A phenylalanine on a β-strand of bacterial serine acetyltransferase marks the site addressed here by a 94-residue minibinder. All structures and binding effects described below are predicted by computation, and none is measured.

Target sequence: MESLYIPTSTIGPGLFIQHGFSTIIAAKSIGENCWINQQVTIGYSRDECPTIGNNVVITAGAKVLGNISIGDNTVIGANAVVVKNVPPNCTVVGVPAYIIKRDGKKTKEEL

Starting binder sequence: DEEKELDEIERVLKEIMSSKEFSDIFERVERKKDYVILYIKDKGYSDYFVFNPSSIPGGHKNLFSSIIRFLKKRFKDDPEKLLRLKRRLKKILQ

Folding the sequences together gives this model.
């Protein structure tokens, strides 16, 4: 596995990497049962990195950066750029990311 | 220390991967400097779990949970096979 880099000391059980190339996972911690695709960057902004909750799905090409938290059961859409906290039970997409689903219901909410 | 914990993770995962019940599910175990990788069989792309000592605080309990959650999703339509796999996994982790 040539291009997988995980400088994260706290990893919950069940971290699953699918198609894992060009993915960087630099987080304060990752909760349980997370699913991360290729070309994902979880990383630093201004010397701080994210905290990833439980059951989070981060799809191909997404960027999750800085001192932010990603709530449990959240899906981050392909190529999304997430630089603000994301509440639990959300789906976020876009650049910059916004919420398109919360608690199973369609919505359009700014982060 | 963390090296001893990584040795233990590697040993247990190898025992799981090598058992008859799991031989068509898991491909191999790979030891890295800071974590251990458990590869899934029959994928066109590299699919795998990543474990480090924080994945198993206080023993194998969290290793069991990781694998069980995956098995529940994969075999949700075959509860008899799922039950056999859960029983085998509990035996290995005791």
């Amino acid at each position: 596995m040539e291009s997988l880099y995980i400088p994260t000391s706290t990893i919950g059980p069940g971290l699953f990497i699918q198609h894992g190339f060009s993915t960087i996972i630099a987080a304060k911690s990752i909760g349980e049962n997370c699913w991360i695709n290729q070309q994902v960057t979880i990383g630093y902004s201004r010397d701080e990195c994210p905290t990833i909750g439980n059951n989070v799905v981060i799809t191909a090409g997404a960027k999750v950066l800085g001192n932010i938290s990603i709530g449990d059961n959240t899906v981050i859409g392909a190529n999304a750029v997430v630089v603000k906290n994301v509440p639990p039970n959300c789906t976020v997409v876009g650049v910059p990311a916004y919420i398109i689903k919360r608690d199973g219901k369609k919505t359009k909410e700014e982060l | 220390d963390e090296e001893k914990e990584l040795d233990e993770i590697e040993r247990v995962l190898k025992e799981i991967m090598s058992s008859k019940e799991f031989s068509d599910i898991f491909e191999r175990v790979e030891r890295k400097k800071d974590y251990v990788i458990l590869y899934i069989k029959d994928k066109g792309y590299s699919d795998y779990f990543v474990f480090n000592p924080s994945s198993i605080p206080g023993g194998h309990k969290n290793l069991f949970s990781s694998i069980i959650r995956f098995l529940k999703k994969r075999f949700k339509d075959d509860p008899e096979k799922l039950l056999r796999l859960k029983r085998r996994l509990k035996k290995i982790l005791q």

That phenylalanine is target F16, on the strand running from G14 to I17. The binder's third strand lies alongside, with S46, Y48 and V50 forming backbone hydrogen bonds to target H19, I17 and L15, respectively. Binder I40, D47 and F49 rest against F16, the loop after the third strand meets target S9 to I11, and the third helix reaches target P13, G14 and N33. All changes are in the binder, and each variant is compared with the parent, the best design up to that point.

Y35M+I40Y+F49L+N52R leaves predicted affinity about the same. In the binder's loops, M35 settles against target I6, which tyrosine only grazed, and the longer R52 extends its hydrogen bonding to the backbone of target T8. On the strands, Y40 largely withdraws from target F16, L49 keeps F16 but loses G14, and S46 gives up its backbone bond to target H19. Gains and losses may cancel, and the parent is kept.

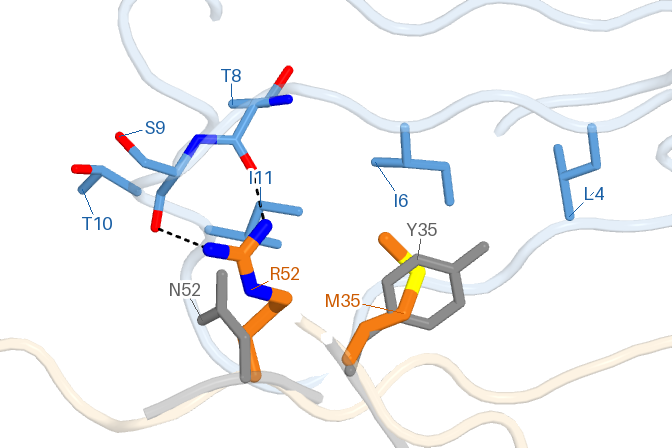
N52R and Y35M near target I6, T8, S9 and I11, with old side chains in gray, new ones in orange and target residues in blue. Throughout, dashed lines are the polar contacts of just the one model drawn; the text counts only contacts that most of the models share.

S46T+S66N+R69Y is predicted to boost binding. T46 keeps the backbone bond to target H19 and adds one to G20, while binder D42 and Y45 pick up target H19 and F21. On the third helix, N66 loses serine's hydrogen bond to target G14, and Y69 leaves N33. Because β-branched threonine favors strand conformations, a better-ordered third strand is a plausible, though untested, explanation. This variant becomes the parent.

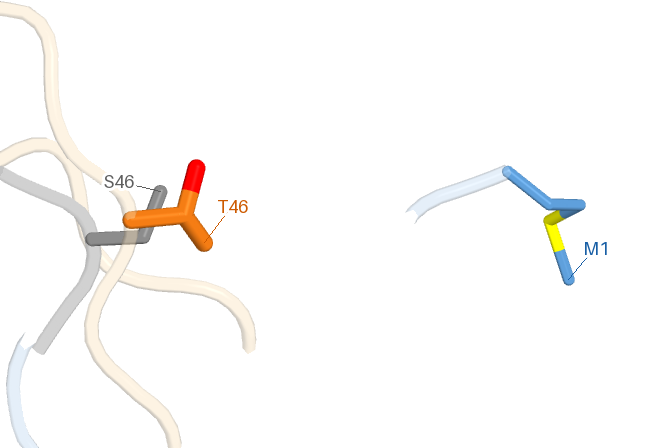
S46T, shown with target M1.

With R28A+E30M+D47N+V50A, predicted affinity is far lower, and the binder can no longer be placed reliably. A28 cannot form the parent's salt bridge to target E2, and A50 offers less hydrophobic surface to target L15. N47 removes a charge beside target Q18 and H19, whereas position 30 had no lasting contact. The variant is discarded.

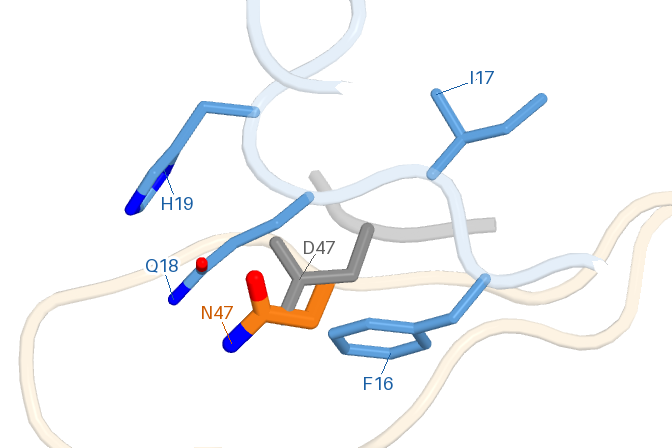
D47N beside target F16, Q18 and H19.

Y39F+T46L+F49H+N66L is predicted to diminish binding sharply, again without a dependable complex. F39 lacks the hydroxyl that probably bonded to target E2, L46 gives up β-branching next to target H19, and H49 brings a polar ring to target G14, L15 and F16. L66 replaces a residue that had little contact. Any of these could contribute, and the parent stands.

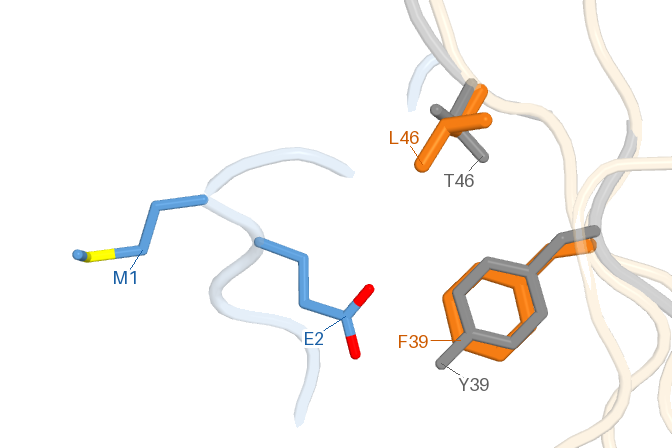
T46L and Y39F with target M1 and E2.

Predicted affinity is much lower for R28L+D47E+Y48H+S55D, whose binding mode is uncertain. L28 forfeits the salt bridge to target E2, and E47 lengthens the acid beside target Q18. H48 is smaller and more polar than the tyrosine that covered target L4 and I17, while D55 puts a charge where serine touched target G12 and P13. Poorer coverage of nonpolar surface may be involved. None is retained.

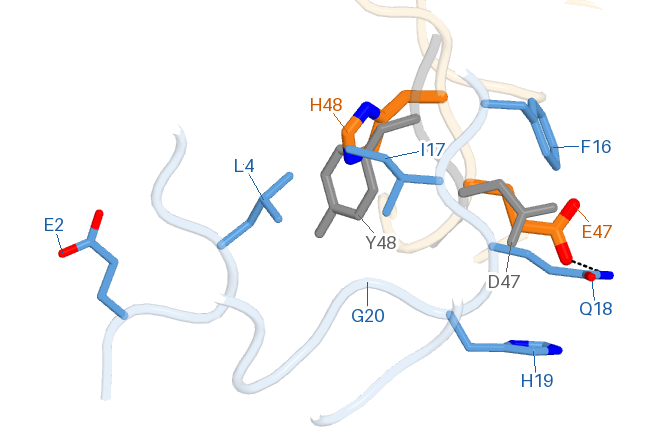
Y48H and D47E among target L4, F16, I17, Q18 and H19.

I40Q+F49L+N66D is also predicted to diminish binding greatly, leaving no trustworthy model of the complex. Q40 places an amide near target F16, L49 shrinks the side chain resting on it, and D66 adds a charge near target G14. Since F49L was tolerated in an earlier combination, the polar changes are the likelier cause. The parent is unchanged.

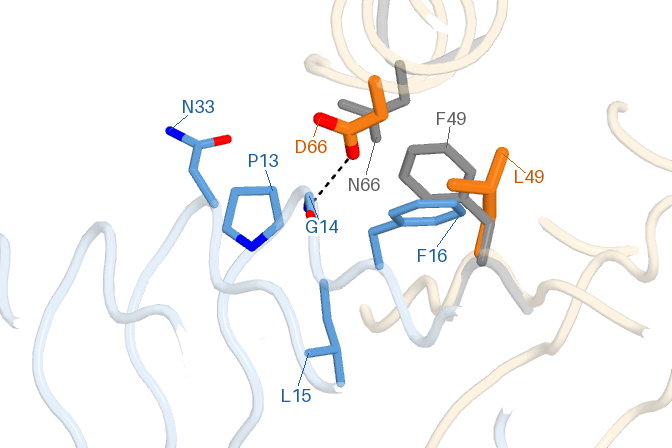
F49L and N66D near target P13, G14, L15 and F16.

For D34L+Y35W+Y39W+Y45E, predicted affinity is far lower and the binder's placement is unresolved. In the parent, D34 touches target S9, and the tyrosines at 35, 39 and 45 meet target I6, E2 and the H19/F21 pair, respectively. Tryptophans may be too bulky here, and glutamate is a poor substitute for a ring lying against other rings. These changes are dropped.

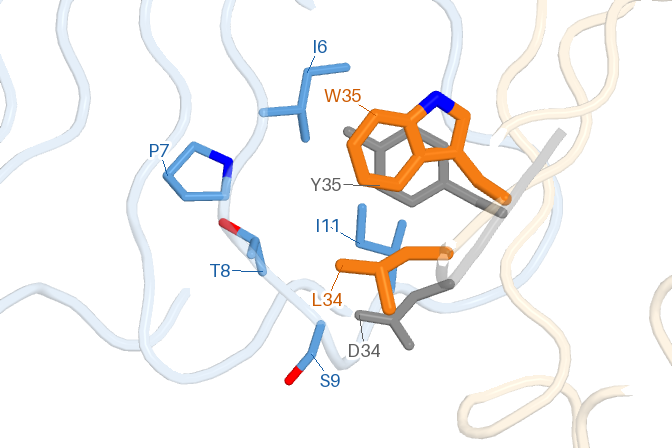
Y35W and D34L along target I6 to I11.

D34H+N52S+P79K gives higher predicted affinity. Binder N52 had only brushed target S9 and I11, but the shorter S52 hydrogen-bonds to the I11 backbone, suggesting that a small hydroxyl fits this loop well. H34 rests on target S9 as aspartate did. K79 has no lasting target contact, although replacing proline could steady the fourth helix. All three are carried forward.

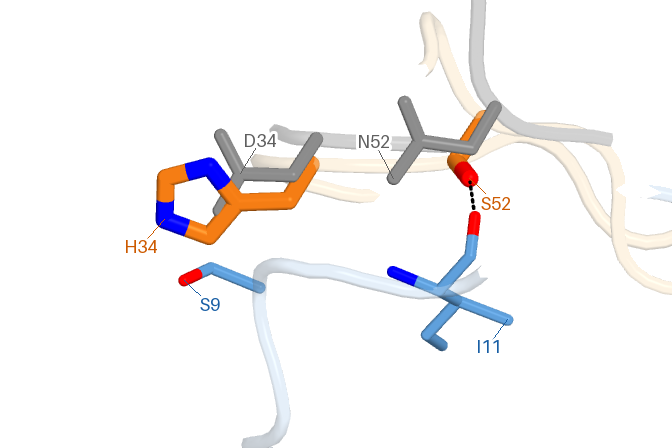
N52S and D34H beside target S9 and I11.

T46S+D47N+Y69Q is predicted to diminish binding substantially, for reasons the contacts do not reveal. S46 retains the backbone bond to target H19, N47 reproduces aspartate's contacts with target F16, Q18 and H19, and Q69 loses only a marginal touch on target N33. Lower strand propensity at 46 or the missing charge at 47 may matter. The variant is set aside.

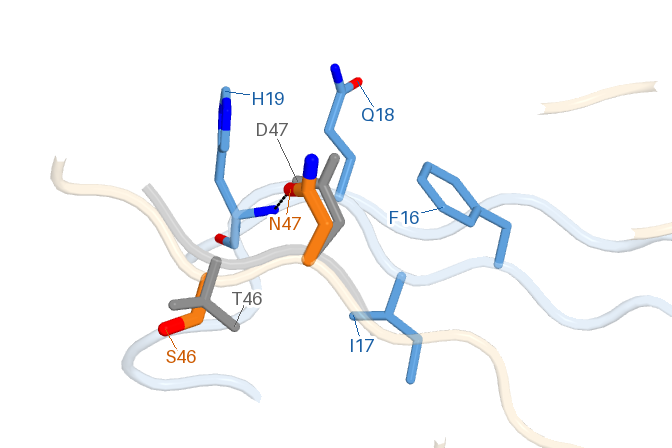
D47N and T46S along target F16 to H19.

Predicted affinity is far lower with D42S+T46S+K73M. On the second strand, S42 loses aspartate's hydrogen bond to target H19, and on the third helix, M73 loses lysine's contact with target W35. S46 still pairs with the H19 backbone. Small gains elsewhere, including binder I40 on target F16, apparently do not compensate, so the parent remains.

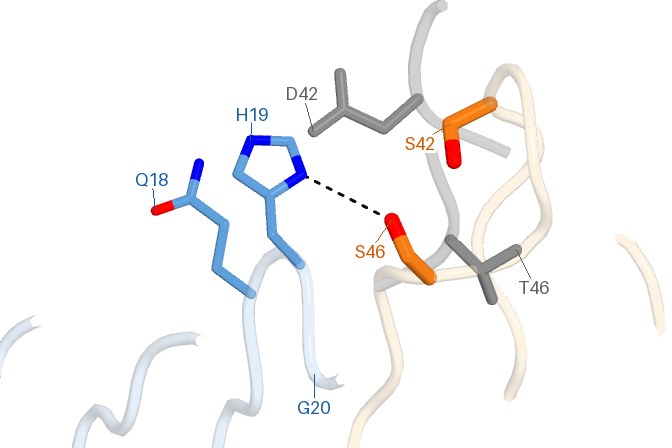
T46S and D42S near target Q18, H19 and G20.

L63V+Y69Q+K73Y, all on the third helix, is predicted to boost binding. Where lysine touched only target W35, Y73 lies against both F16 and W35 and hydrogen-bonds to Q18. Tyrosine suits such a spot, offering a ring to the aromatic pair and a hydroxyl to the amide. Neither V63 nor Q69 holds a target contact, making Y73 the likeliest contributor. This becomes the parent, and it suggests that Y69Q was not the main liability earlier.

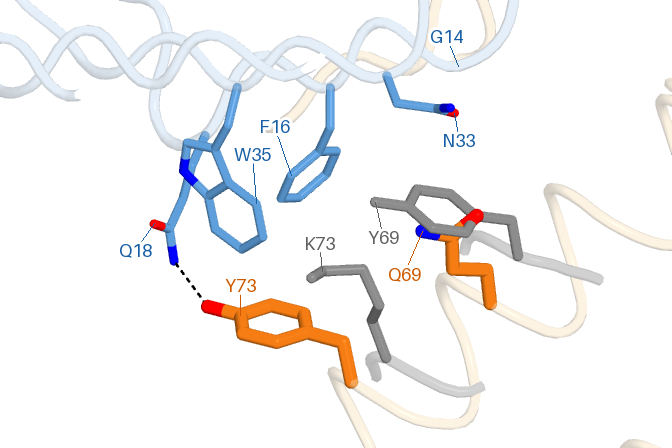
K73Y and Y69Q facing target F16, Q18, N33 and W35.

With E3K+R31K+F49L+N62Q, predicted affinity is higher. The longer Q62 reaches target P13, which asparagine did not hold in the parent, and L49 preserves phenylalanine's contacts with target G14 and F16. Binder V50 adds a backbone bond to target G14, and binder Y35 shifts from target I6 toward T8 and S9. K3 and K31 do not engage the target. No single change can be credited, and all four enter the parent.

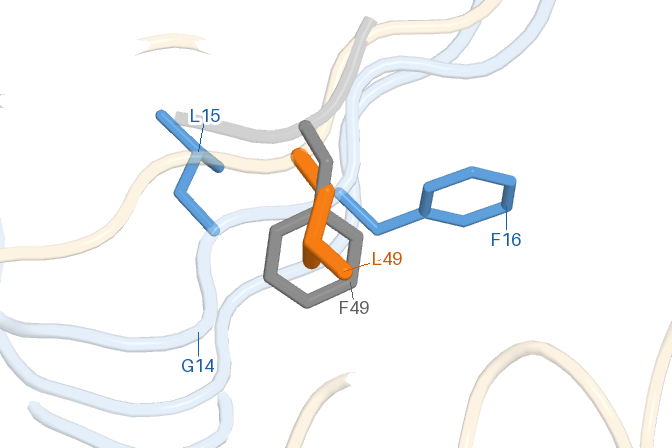
F49L against target G14, L15 and F16.

Y45H+V50D+N66T is predicted to diminish binding severely, with no reliable complex. V50 had paired with the target strand and packed against L15, and aspartate brings both a charge and poor strand propensity to that hydrophobic position. H45 also reduces the ring that met target H19 and F21, while T66 puts β-branching into a helix. The variant is rejected.

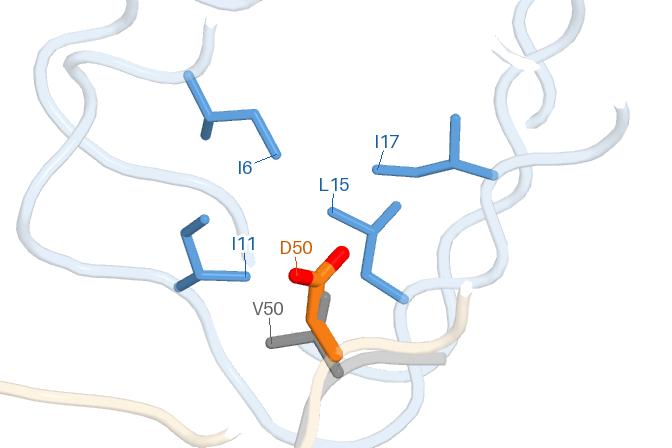
V50D laid onto the parent's pose, among target I6, I11, L15 and I17.

Y39K+T46S+S65A has much lower predicted affinity, which the contacts explain poorly. Positions 39 and 65 have no steady target contact before or after, and S46 actually adds contacts with target G20 and F21. Binder Y35 moves from target T8, S9 and I11 back to I6. An effect on the binder's own sheet is possible. The parent is retained.

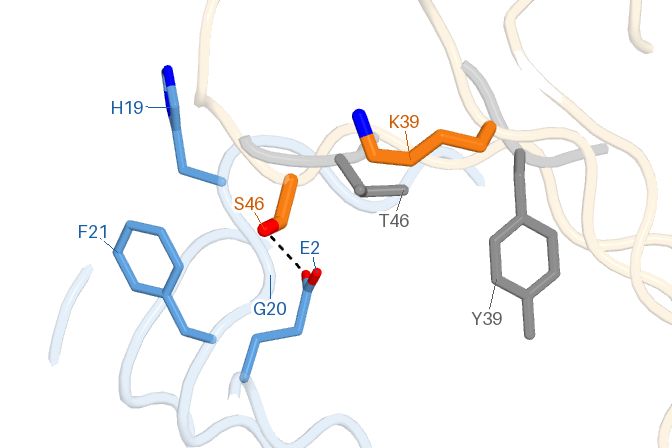
T46S and Y39K with target E2, H19, G20 and F21.

Y39K+D47N+S65A likewise gives far lower predicted affinity. K39 and A65 remain clear of the target, and N47 keeps aspartate's contacts, but binder D42 loses target H19 and binder Y35 again leaves target T8 and S9. Because T46 is intact, the shared Y39K and S65A come under suspicion, although D47N has accompanied large losses without them. None is adopted.

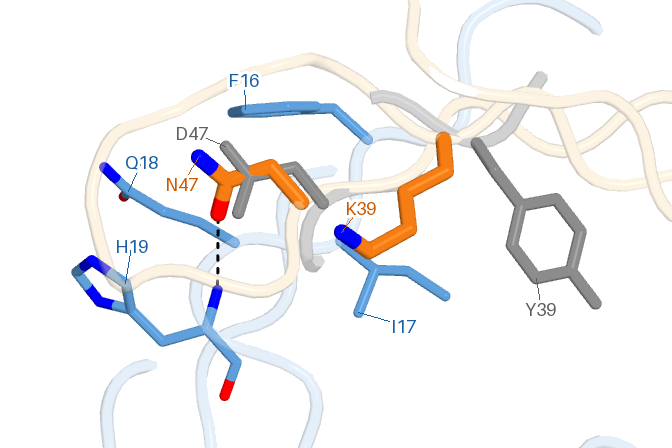
D47N and Y39K, shown with target F16 to H19.

A large drop in binding is predicted for L38I+T46S+S55P, and the binder finds no well-defined position. Neither L38 nor S55 held the target in the parent. I38 could disturb the binder's own packing, and proline could distort the loop that carries S52 to target I11. S46 once more removes β-branching beside target H19. The parent stays.

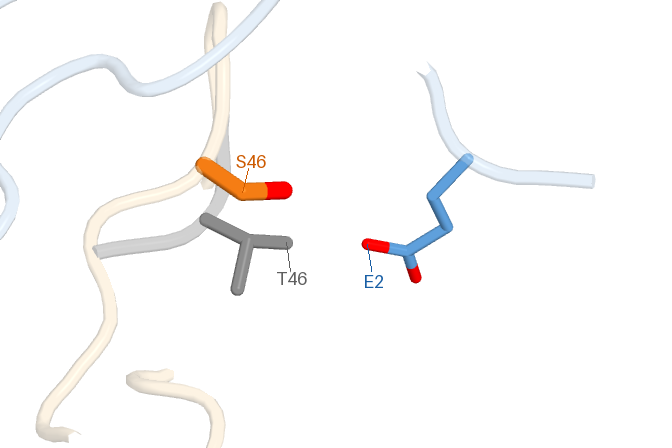
T46S, shown with target E2.

H34Q+D47Q+V50W+S52L is predicted to diminish binding strongly and yields no credible arrangement. W50 is probably too large for valine's place against target L15, and L52 lacks the hydroxyl that bonded to the target I11 backbone. Q47 removes the charge near target H19, and Q34 replaces the ring on target S9. The variant is not kept.

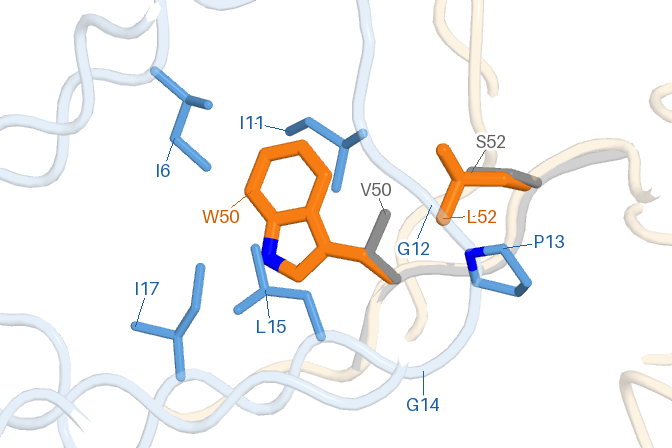
V50W and S52L laid onto the parent's pose, near target I6, I11, L15 and I17.

Predicted affinity is far lower for Y35F+T46Y+Y48W+N66Q, whose complex cannot be modelled with confidence. F35 and W48 lack the hydroxyls that probably bonded to target T8 and E2, respectively. Y46 and W48 also add bulk along the paired strand, and Q66 lengthens a side chain close to target G14. Crowding is plausible, and these changes are abandoned.

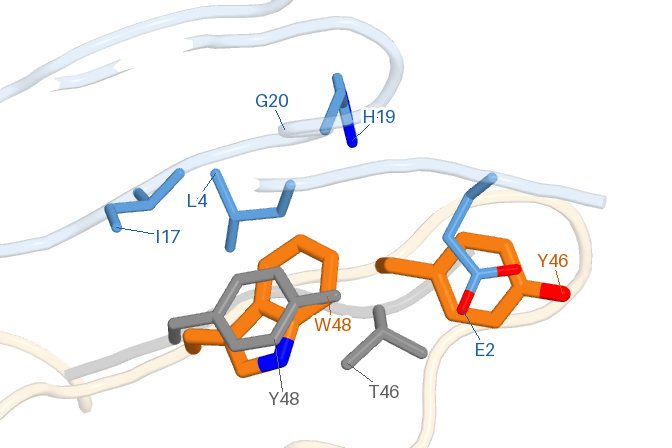
Y48W and T46Y near target E2, L4, I17, H19 and G20.

The best design overall is therefore the parent produced by E3K+R31K+F49L+N62Q, which also carries D34H, S46T, N52S, L63V, S66N, R69Q, K73Y and P79K relative to the start. Its interface is modelled with confidence, and its predicted affinity is far higher than that of the starting binder.

Final binder sequence: DEKKELDEIERVLKEIMSSKEFSDIFERVEKKKHYVILYIKDKGYTDYLVFSPSSIPGGHKQVFSNIIQFLKYRFKDDKEKLLRLKRRLKKILQ

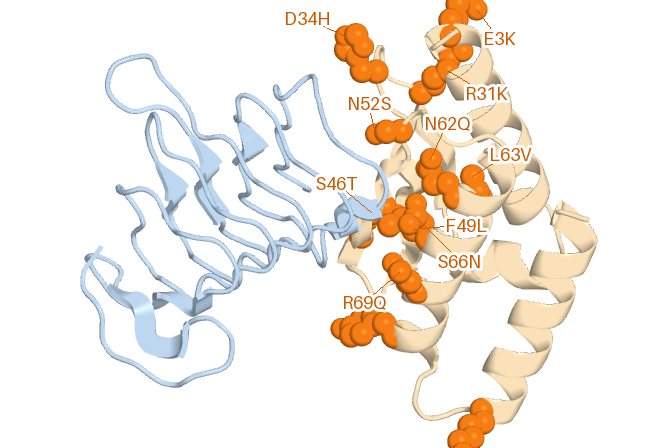
The whole final complex, with the target in pale blue, the binder in pale orange and side chains that differ from the start as orange spheres.

The predictions favor a binder that pairs a strand with the target backbone from G14 to H19. Along that binder strand, they favor threonine at 46, aspartate at 47, tyrosine at 48 over target L4 and I17, leucine or phenylalanine at 49 on target F16, and compact, hydrophobic valine at 50 against target L15. Binder F70 and Y73 complete the cover of target F16, with Y73 also reaching target W35 and Q18. At one end, binder D42 and Y45 supply an acid and a ring to target H19. At the other, binder Y35 and S52 offer hydroxyls to the backbone of target T8 and I11, and binder Q62 meets target P13.

The predictions argue against polar or charged replacements at binder positions 48 to 50, oversized side chains along the paired strand, and replacing T46, D47 or Y39, even when the contacts appear preserved. Since every variant combines several changes, these preferences are inferences rather than isolated effects.